# Exploring a minibinder's interface, change by change

The target is a toxin-activating lysine-acyltransferase from Ascidiaceihabitans sp.

Target sequence: MGTNKTDVPTSEEFTSTLGKASWLLAQSALHKNMPVSWIEPNIMAPLMFKQLRVFTRGNQPLAFLTWGYVSFAVSERLKHPDYQIALTDWRSGPDVAVVECVSPFVDGEQFKINFLKEVEQAKAARI

Starting binder sequence: SIEERIAELSREFVKENPYDESDPKYGEKLKEFLNRKLGVSSDFSVEQAAAYENEDGYVNFLILFKYKGFRRWLPVAVKLN

In silico complex, binder last:
């Protein structure tokens, strides 16, 4: 998908999505004790790239997922749980990689699988 | 404003250093250029910068900087031709 010259979220879109993501982090046993500073590189950065998706039921947030368009080298580094994603990693290459999936109410693995299937289907449909 | 000064310098950077989509350090080079031109202090630093090209022939930068105690995001688009 191409982007506009400064295709970033509006201030209102940014704060609304950040609020939903933060609320989901608070529901997540894995994330609720993370330092607030974790949010800048892991939530705000992909939000600025429009690479964060909130899944909902009605208006109720259920999960969110972040992804990068990454190089092979970055995809390998992302396999290591201690790796701190850098701003440049999010748009480092052509490959889609799920970076975070926060799913406190339902199985997060299925969100990842379904998202990647959608990506593959979208690539096939462009032909 | 500091944002306008950063944007001006980013345009200067692209003129002096043509965008190279194969250079994974292009954004880091912008960060270093901005820090050199503006000076790093307790009140200012560019913390990270990323570069990517879009379909309209622009290079886009996303710049994270610290200014007077606040960390701020600045998108900058520079036309390549």
């Amino acid at each position: 998908m191409g982007t506009n010259k400064t295709d970033v979220p509006t201030s209102e879109e940014f704060t609304s999505t950040l609020g939903k993501a933060s609320w989901l982090l608070a529901q997540s046993a894995l994330h609720k004790n993370m330092p607030v500073s974790w949010i800048e590189p892991n939530i705000m950065a992909p939000l600025m790239f429009k690479q964060l998706r909130v899944f909902t039921r009605g208006n109720q947030p259920l999960a969110f997922l972040t992804w990068g368009y990454v190089s092979f080298a970055v995809s390998e580094r992302l396999k290591h749980p201690d790796y701190q994603i850098a701003l440049t990693d999010w748009r480092s290459g052509p490959d889609v990689a799920v970076v975070e999936c926060v799913s406190p109410f339902v199985d997060g693995e299925q969100f990842k699988i379904n998202f990647l299937k959608e990506v593959e289907q979208a690539k096939a449909a462009r032909i | 404003s500091i944002e306008e000064r950063i944007a001006e310098l980013s345009r200067e950077f692209v003129k002096e250093n043509p965008y190279d989509e194969s250079d994974p350090k292009y954004g880091e080079k912008l960060k270093e250029f901005l820090n050199r031109k503006l000076g790093v202090s307790s009140d200012f630093s560019v913390e990270q910068a990323a570069a990517y090209e879009n379909e309209d022939g622009y290079v886009n930068f996303l710049i994270l900087f610290k200014y007077k105690g606040f960390r701020r995001w600045l998108p900058v688009a520079v036309k390549l031709n």

All structures and binding outcomes here are computed predictions, and none has been tested by experiment.

## 1. What happens when binder Ala49 changes to Met?

Prediction: Ala49 to Met ranks worse than the starting design, which remains the reference, the best design so far and the base for the next variant. On the binder's first strand, alanine only grazes target Leu87. Methionine brushes Leu87 and Thr88, but the binder shifts and its Gln48 loses a hydrogen bond to the Leu87 backbone. The longer side chain seems to disturb its neighbor while adding little.

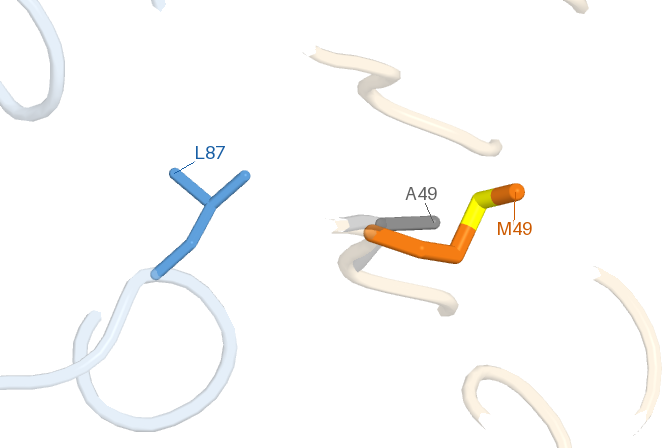
Ala49 to Met beside target Leu87, with the old side chain in gray, the new one in orange and the target in blue. Here and below, any dashes link polar atoms that lie close in one sampled model; the text counts only contacts that most of the models share.

## 2. What does changing binder Asp56 to Gln do?

Prediction: This variant ranks worse. Asp56 sits in a loop, in light contact with target Lys5, whereas glutamine finds no lasting partner. Removing a negative charge near the lysine may cost some attraction, which can act even without close packing.

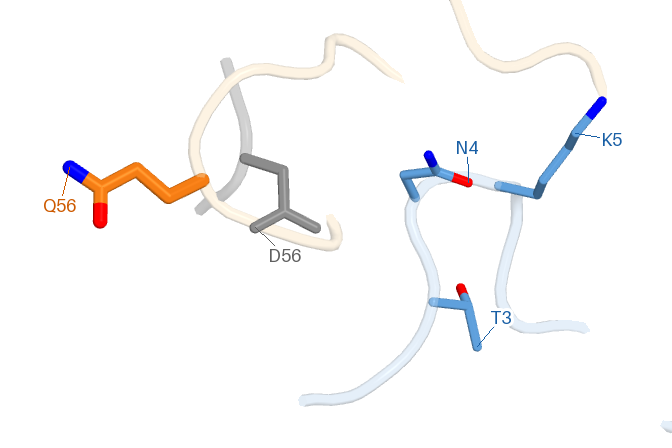
Asp56 to Gln, shown with target Thr3, Asn4 and Lys5.

## 3. How does binder Leu62 to Phe fare?

Prediction: It ranks far worse than the reference. From the second strand, Leu62 nestles against target Met48, Phe49 and Leu87. With phenylalanine, the binder can no longer be placed reliably on the target. Both side chains are hydrophobic, so the likely problem is the size and rigidity of the ring.

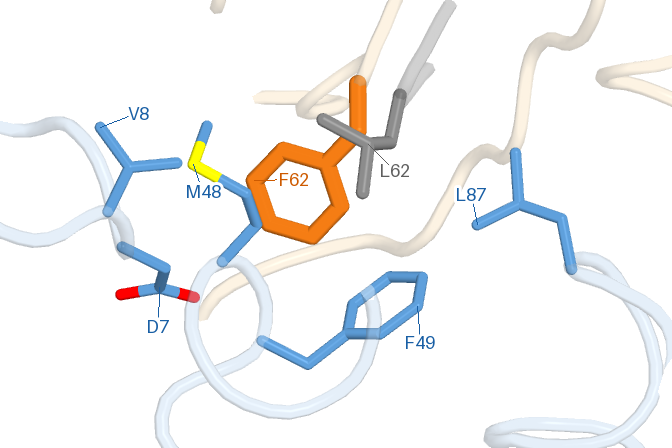
Leu62 to Phe among target residues including Met48, Phe49 and Leu87.

## 4. What if binder Gln48 changes to Met?

Prediction: Gln48 to Met ranks far worse. This first-strand glutamine both rests against target Leu87 and hydrogen-bonds to its backbone. Methionine has a similar length but lacks the amide, and the variant has no dependable binding arrangement. Loss of the polar group is a plausible cause.

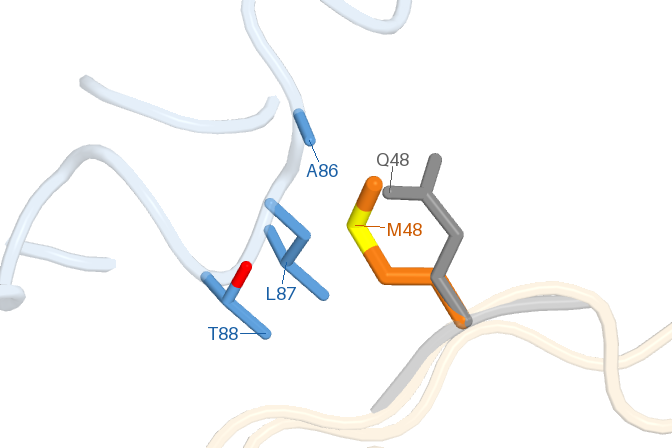
Gln48 to Met, overlaid on the reference pose, beside target Ala86, Leu87 and Thr88.

## 5. What comes of pairing Tyr52 to Glu with Trp73 to Ala in the binder?

Prediction: The pair ranks far worse. In the reference, Tyr52 on the first strand lies against target Phe49 and Arg91, while Trp73 on the third covers target Met44, Ala45, Met48 and Leu87. Without these rings, no convincing complex emerges. Stripping away so much packing surface probably explains the result, though the blame cannot be divided between the changes.

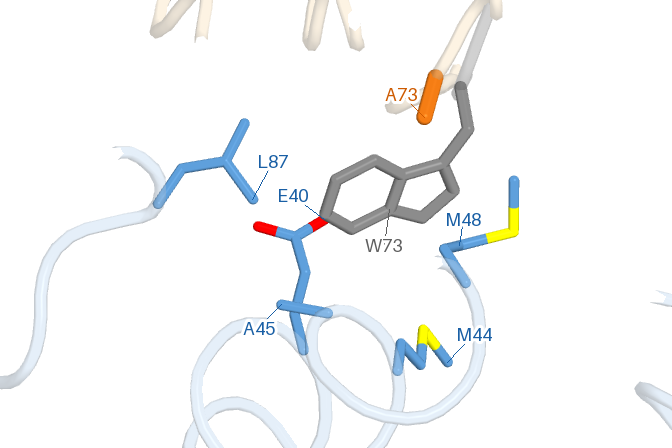
Trp73 to Ala, superimposed on the reference pose, with target Glu40, Met44, Ala45, Met48 and Leu87.

## 6. How do binder Leu64 to Tyr and Trp73 to Lys do together?

Prediction: Together they rank far worse. Leu64, on the second strand, ordinarily sits against target Glu40, and Trp73 covers the nearby hydrophobic patch. The variant's placement is too uncertain to assign new contacts. A charged lysine seems a poor match for that patch, but the bulkier tyrosine could also contribute.

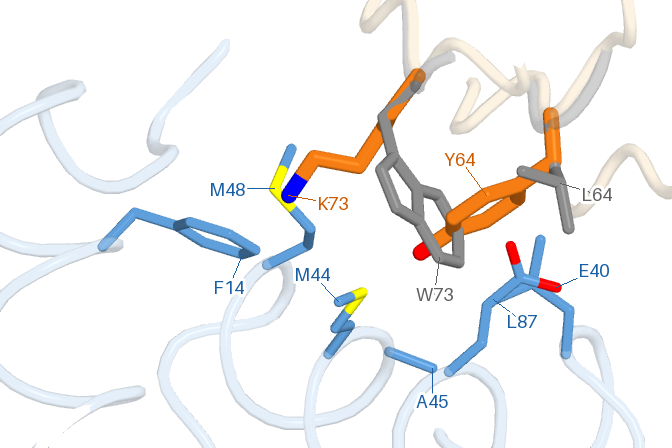
Leu64 to Tyr and Trp73 to Lys, with target residues including Glu40, Met44 and Met48.

## 7. What is the effect of binder Gln48 to Ser?

Prediction: With serine, the design ranks far worse. Contact with target Leu87 survives, but the backbone hydrogen bond disappears. Elsewhere, binder Trp73 trades target Met44 for Glu40. Serine is polar, yet it may be too short to stand in for glutamine.

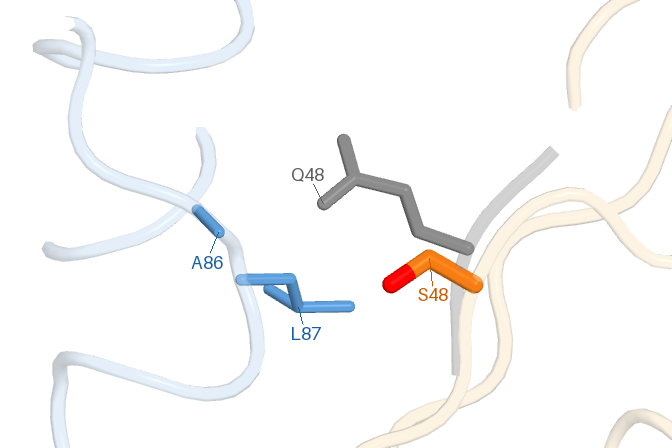
Gln48 to Ser next to target Ala86 and Leu87.

## 8. Where does binder Leu62 to Ile land?

Prediction: Leu62 to Ile ranks better and becomes the reference. Isoleucine stays against target Met48 and Phe49, although its contact with Leu87 recedes, so added contacts do not explain the gain. Its branch close to the backbone generally suits a strand, and it may support this one while preserving leucine's size and hydrophobic character.

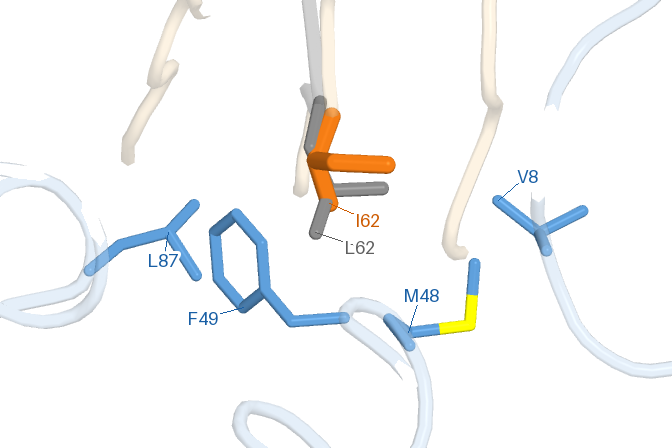
Leu62 to Ile with target Val8, Met48, Phe49 and Leu87.

## 9. What happens when binder Ala49 changes to Gln?

Prediction: The variant ranks far worse than the new reference. Like alanine, glutamine only skims target Leu87 and Thr88. The differences lie elsewhere: binder Ala50 exchanges target Thr88 for Phe49, binder Trp73 picks up target Glu40, and binder Ala77 meets target Lys5. As with methionine, a larger residue here may alter how the binder sits, though the contacts do not account for so large a drop.

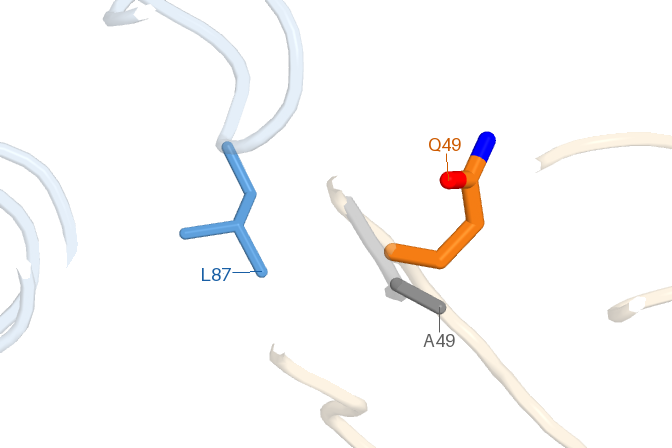
Ala49 to Gln beside target Leu87.

## 10. How does binder Ala77 to Glu compare?

Prediction: It ranks better, and Glu77 is carried forward with Ile62. On the third strand, alanine rests against target Thr6, while glutamate instead makes glancing contact with Thr3, Asn4 and Lys5. Binder Arg71 and Trp73 also gain packing against target Glu40, as does binder Pro75 against target Met48. The benefit could come from this closer fit or from attraction to Lys5, although no salt bridge to that lysine appears.

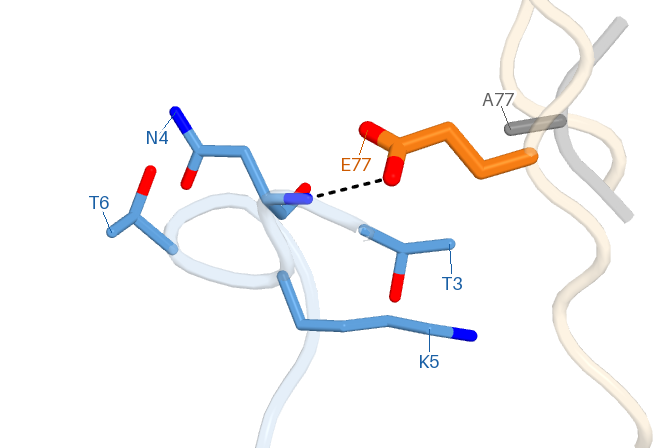
Ala77 to Glu alongside target Thr3, Asn4, Lys5 and Thr6.

## 11. What if the binder combines Gln48 to Trp, Ala49 to Trp, Asn54 to Lys and Glu77 to His?

Prediction: This combination ranks far worse. It yields no trustworthy pose, so only the old contacts offer clues. Two first-strand residues that make hydrogen bonds are replaced: Gln48, paired with the backbone of target Leu87, and Asn54, paired with target Asp7. The helpful Glu77 goes too, and the tryptophans may crowd target Leu87 and Thr88. No one change can be singled out.

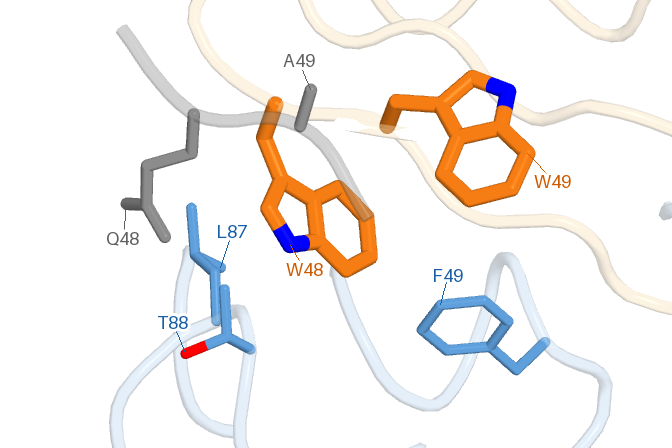
Gln48 to Trp and Ala49 to Trp near target Phe49, Leu87 and Thr88.

## 12. What does changing binder Trp73 to Phe do?

Prediction: Trp73 to Phe ranks about the same, and the reference keeps tryptophan. Phenylalanine gives up target Leu87 but still lies against Glu40, Met44, Ala45 and Met48. A smaller aromatic ring apparently covers enough of this helical surface, suggesting that the extra reach to Leu87 is dispensable.

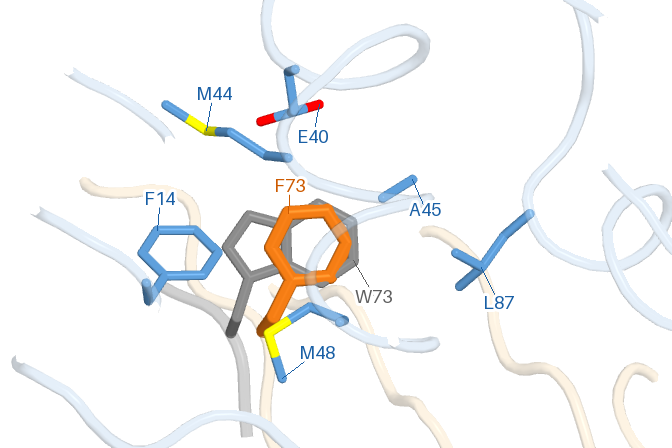
Trp73 to Phe with target residues including Glu40, Met44, Ala45, Met48 and Leu87.

## 13. How does Gln48 to Met fare in a binder carrying Ile62 and Glu77?

Prediction: The change ranks worse here as well. This time the complex can be interpreted: methionine keeps the packing against target Leu87 but lacks the backbone hydrogen bond, and binder Arg71 loses its packing against target Glu40. Nonpolar contact alone seems a poor substitute for what glutamine offers. The penalty is milder than before, a reminder that a change's effect depends on the surrounding design.

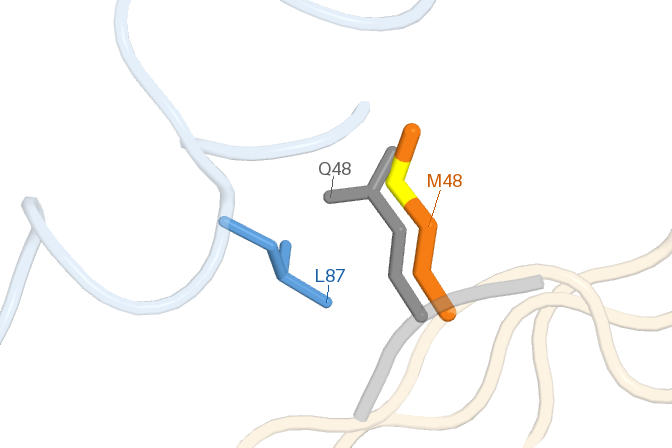
Gln48 to Met next to target Leu87.

## 14. What is the effect of binder Arg11 to Glu?

Prediction: The ranking is essentially unchanged, so the reference stands. Position 11 lies on the binder's first helix, where neither side chain makes sustained contact with the target. That probably explains why reversing the charge matters so little. Binder Arg71 again loses its packing against target Glu40, here without evident cost.

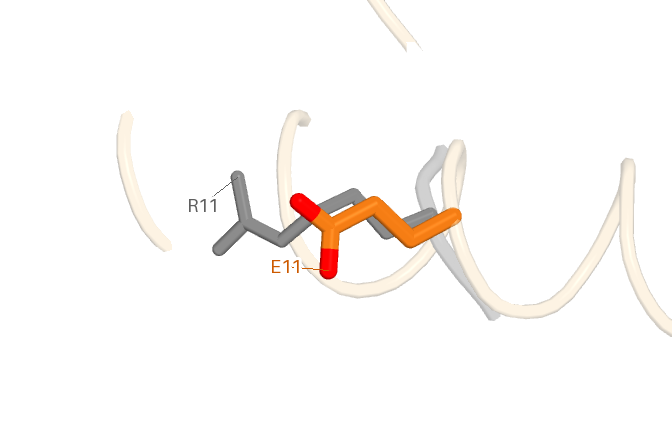
Arg11 to Glu, with no target residue near enough to show.

## 15. What comes of combining binder Arg11 to Glu, Gln48 to Asp, Tyr58 to Lys and Asn60 to Val?

Prediction: The variant ranks better, and all four changes enter the reference. Asp48 remains against target Leu87 without glutamine's hydrogen bond. Positions 11 and 58 have no consistent target contact before or after. On the second strand, Val60 grazes target Asp7 and Val8, where asparagine grazed only Asp7. Binder Ile62 loses a seemingly marginal contact with target Leu87, and binder Arg71 its packing against target Glu40.

These contacts do not explain the gain. Valine may stabilize the strand, and aspartate keeps position 48 polar, but neither is tested alone. Evidently the Gln48 hydrogen bond can be spared in this combination.

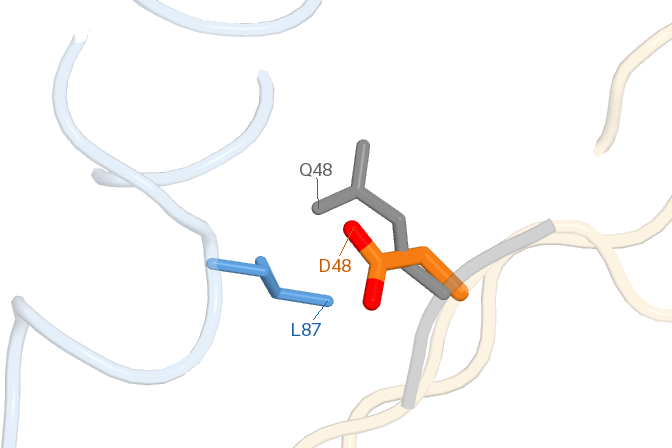
Gln48 to Asp beside target Leu87.

## 16. How do binder Ser45 to Glu and Pro75 to Gly do together?

Prediction: The pair ranks better, and both changes are kept. Position 45, on the first strand, has no regular target partner with either residue. On the third strand, Pro75 presses against target Val8 and Met48, which glycine hardly reaches. Meanwhile, binder Glu77 gains packing against target Thr6 and a hydrogen bond to the backbone of target Asp7. Removing proline's rigid ring may let the strand settle differently, though a contribution from Glu45 cannot be excluded.

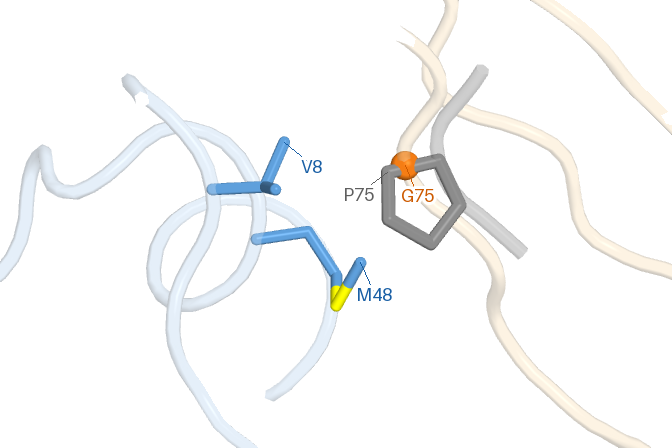
Pro75 to Gly with target Val8 and Met48.

## 17. What if the binder takes Tyr52 to Phe and Glu77 to Lys?

Prediction: This variant ranks worse. Phe52 preserves tyrosine's contacts with target Phe49 and Arg91. Glu77 sits near the similarly charged target Asp7, and lysine turns that pairing into a salt bridge, while binder Val60 also closes in on Asp7. However, position 77 loses its packing against target Thr6 and its hydrogen bond to the Asp7 backbone. Those may be worth more than the salt bridge, although the missing tyrosine hydroxyl could matter too.

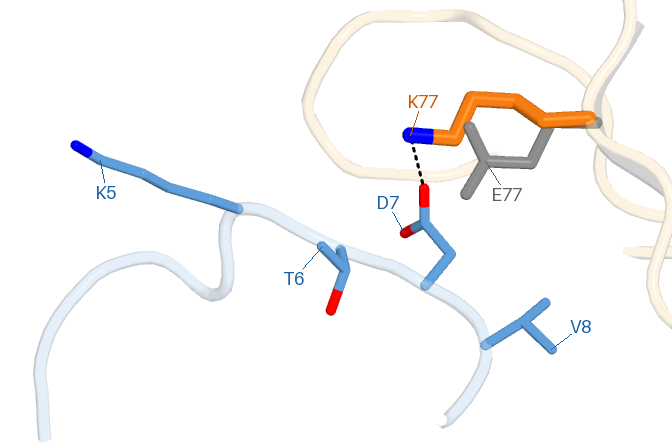
Glu77 to Lys alongside target Lys5, Thr6, Asp7 and Val8.

## 18. Where does binder Ile62 to Glu land?

Prediction: Ile62 to Glu ranks far worse and is not kept. Isoleucine fits against target Met48 and Phe49, whereas glutamate leaves the binder without a credible docking position. Burying a charge against these nonpolar side chains would probably mean shedding water with no polar partner in return.

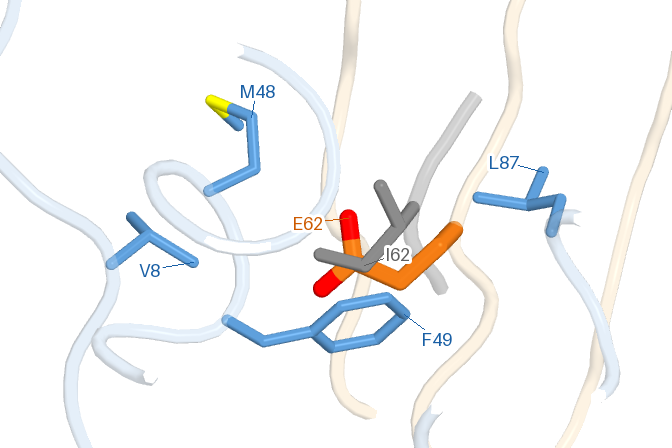
Ile62 to Glu among target Val8, Met48, Phe49 and Leu87.

## What this target wants from a binder

The best design is variant 16, which ranks far better than the start and has a confidently predicted interface. It carries Arg11 to Glu, Ser45 to Glu, Gln48 to Asp, Tyr58 to Lys, Asn60 to Val, Leu62 to Ile, Pro75 to Gly and Ala77 to Glu.

Final binder sequence: SIEERIAELSEEFVKENPYDESDPKYGEKLKEFLNRKLGVSSDFEVEDAAAYENEDGKVVFIILFKYKGFRRWLGVEVKLN

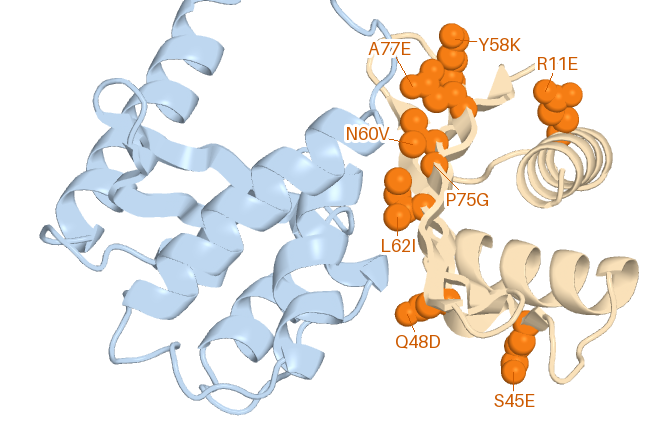
The final complex, with the target in pale blue, the binder in pale orange and side chains that differ from the start as orange spheres.

The predictions favor a hydrophobic center, presented by the binder's strands to the target's helices. Isoleucine is the best residue tried at binder position 62, facing target Met48 and Phe49. Position 73 suits an aromatic ring, Trp or Phe, over target Met44, Ala45 and Met48. Beside them, binder Tyr52 covers target Phe49 and Arg91, and binder Ala50, never varied, meets target Leu87 and Thr88.

Around that center, the favored residues are mostly polar. Binder Glu77 and Asn54 hydrogen-bond to the target's loop at Asp7, and binder Arg71 forms a salt bridge with target Glu40, which binder Leu64 also touches. Binder position 48 does best with glutamine, or with aspartate alongside its companion changes. Glycine at 75 is likewise supported only in combination.

The predictions argue against a ring or a negative charge at binder position 62, larger residues in place of Ala49, Met or Ser at 48, and Gln in place of Asp56. Both variants that remove the ring at 73 rank far worse, though each has a second change. Finally, they suggest caution in trading the packing and backbone hydrogen bond of Glu77 for a salt bridge.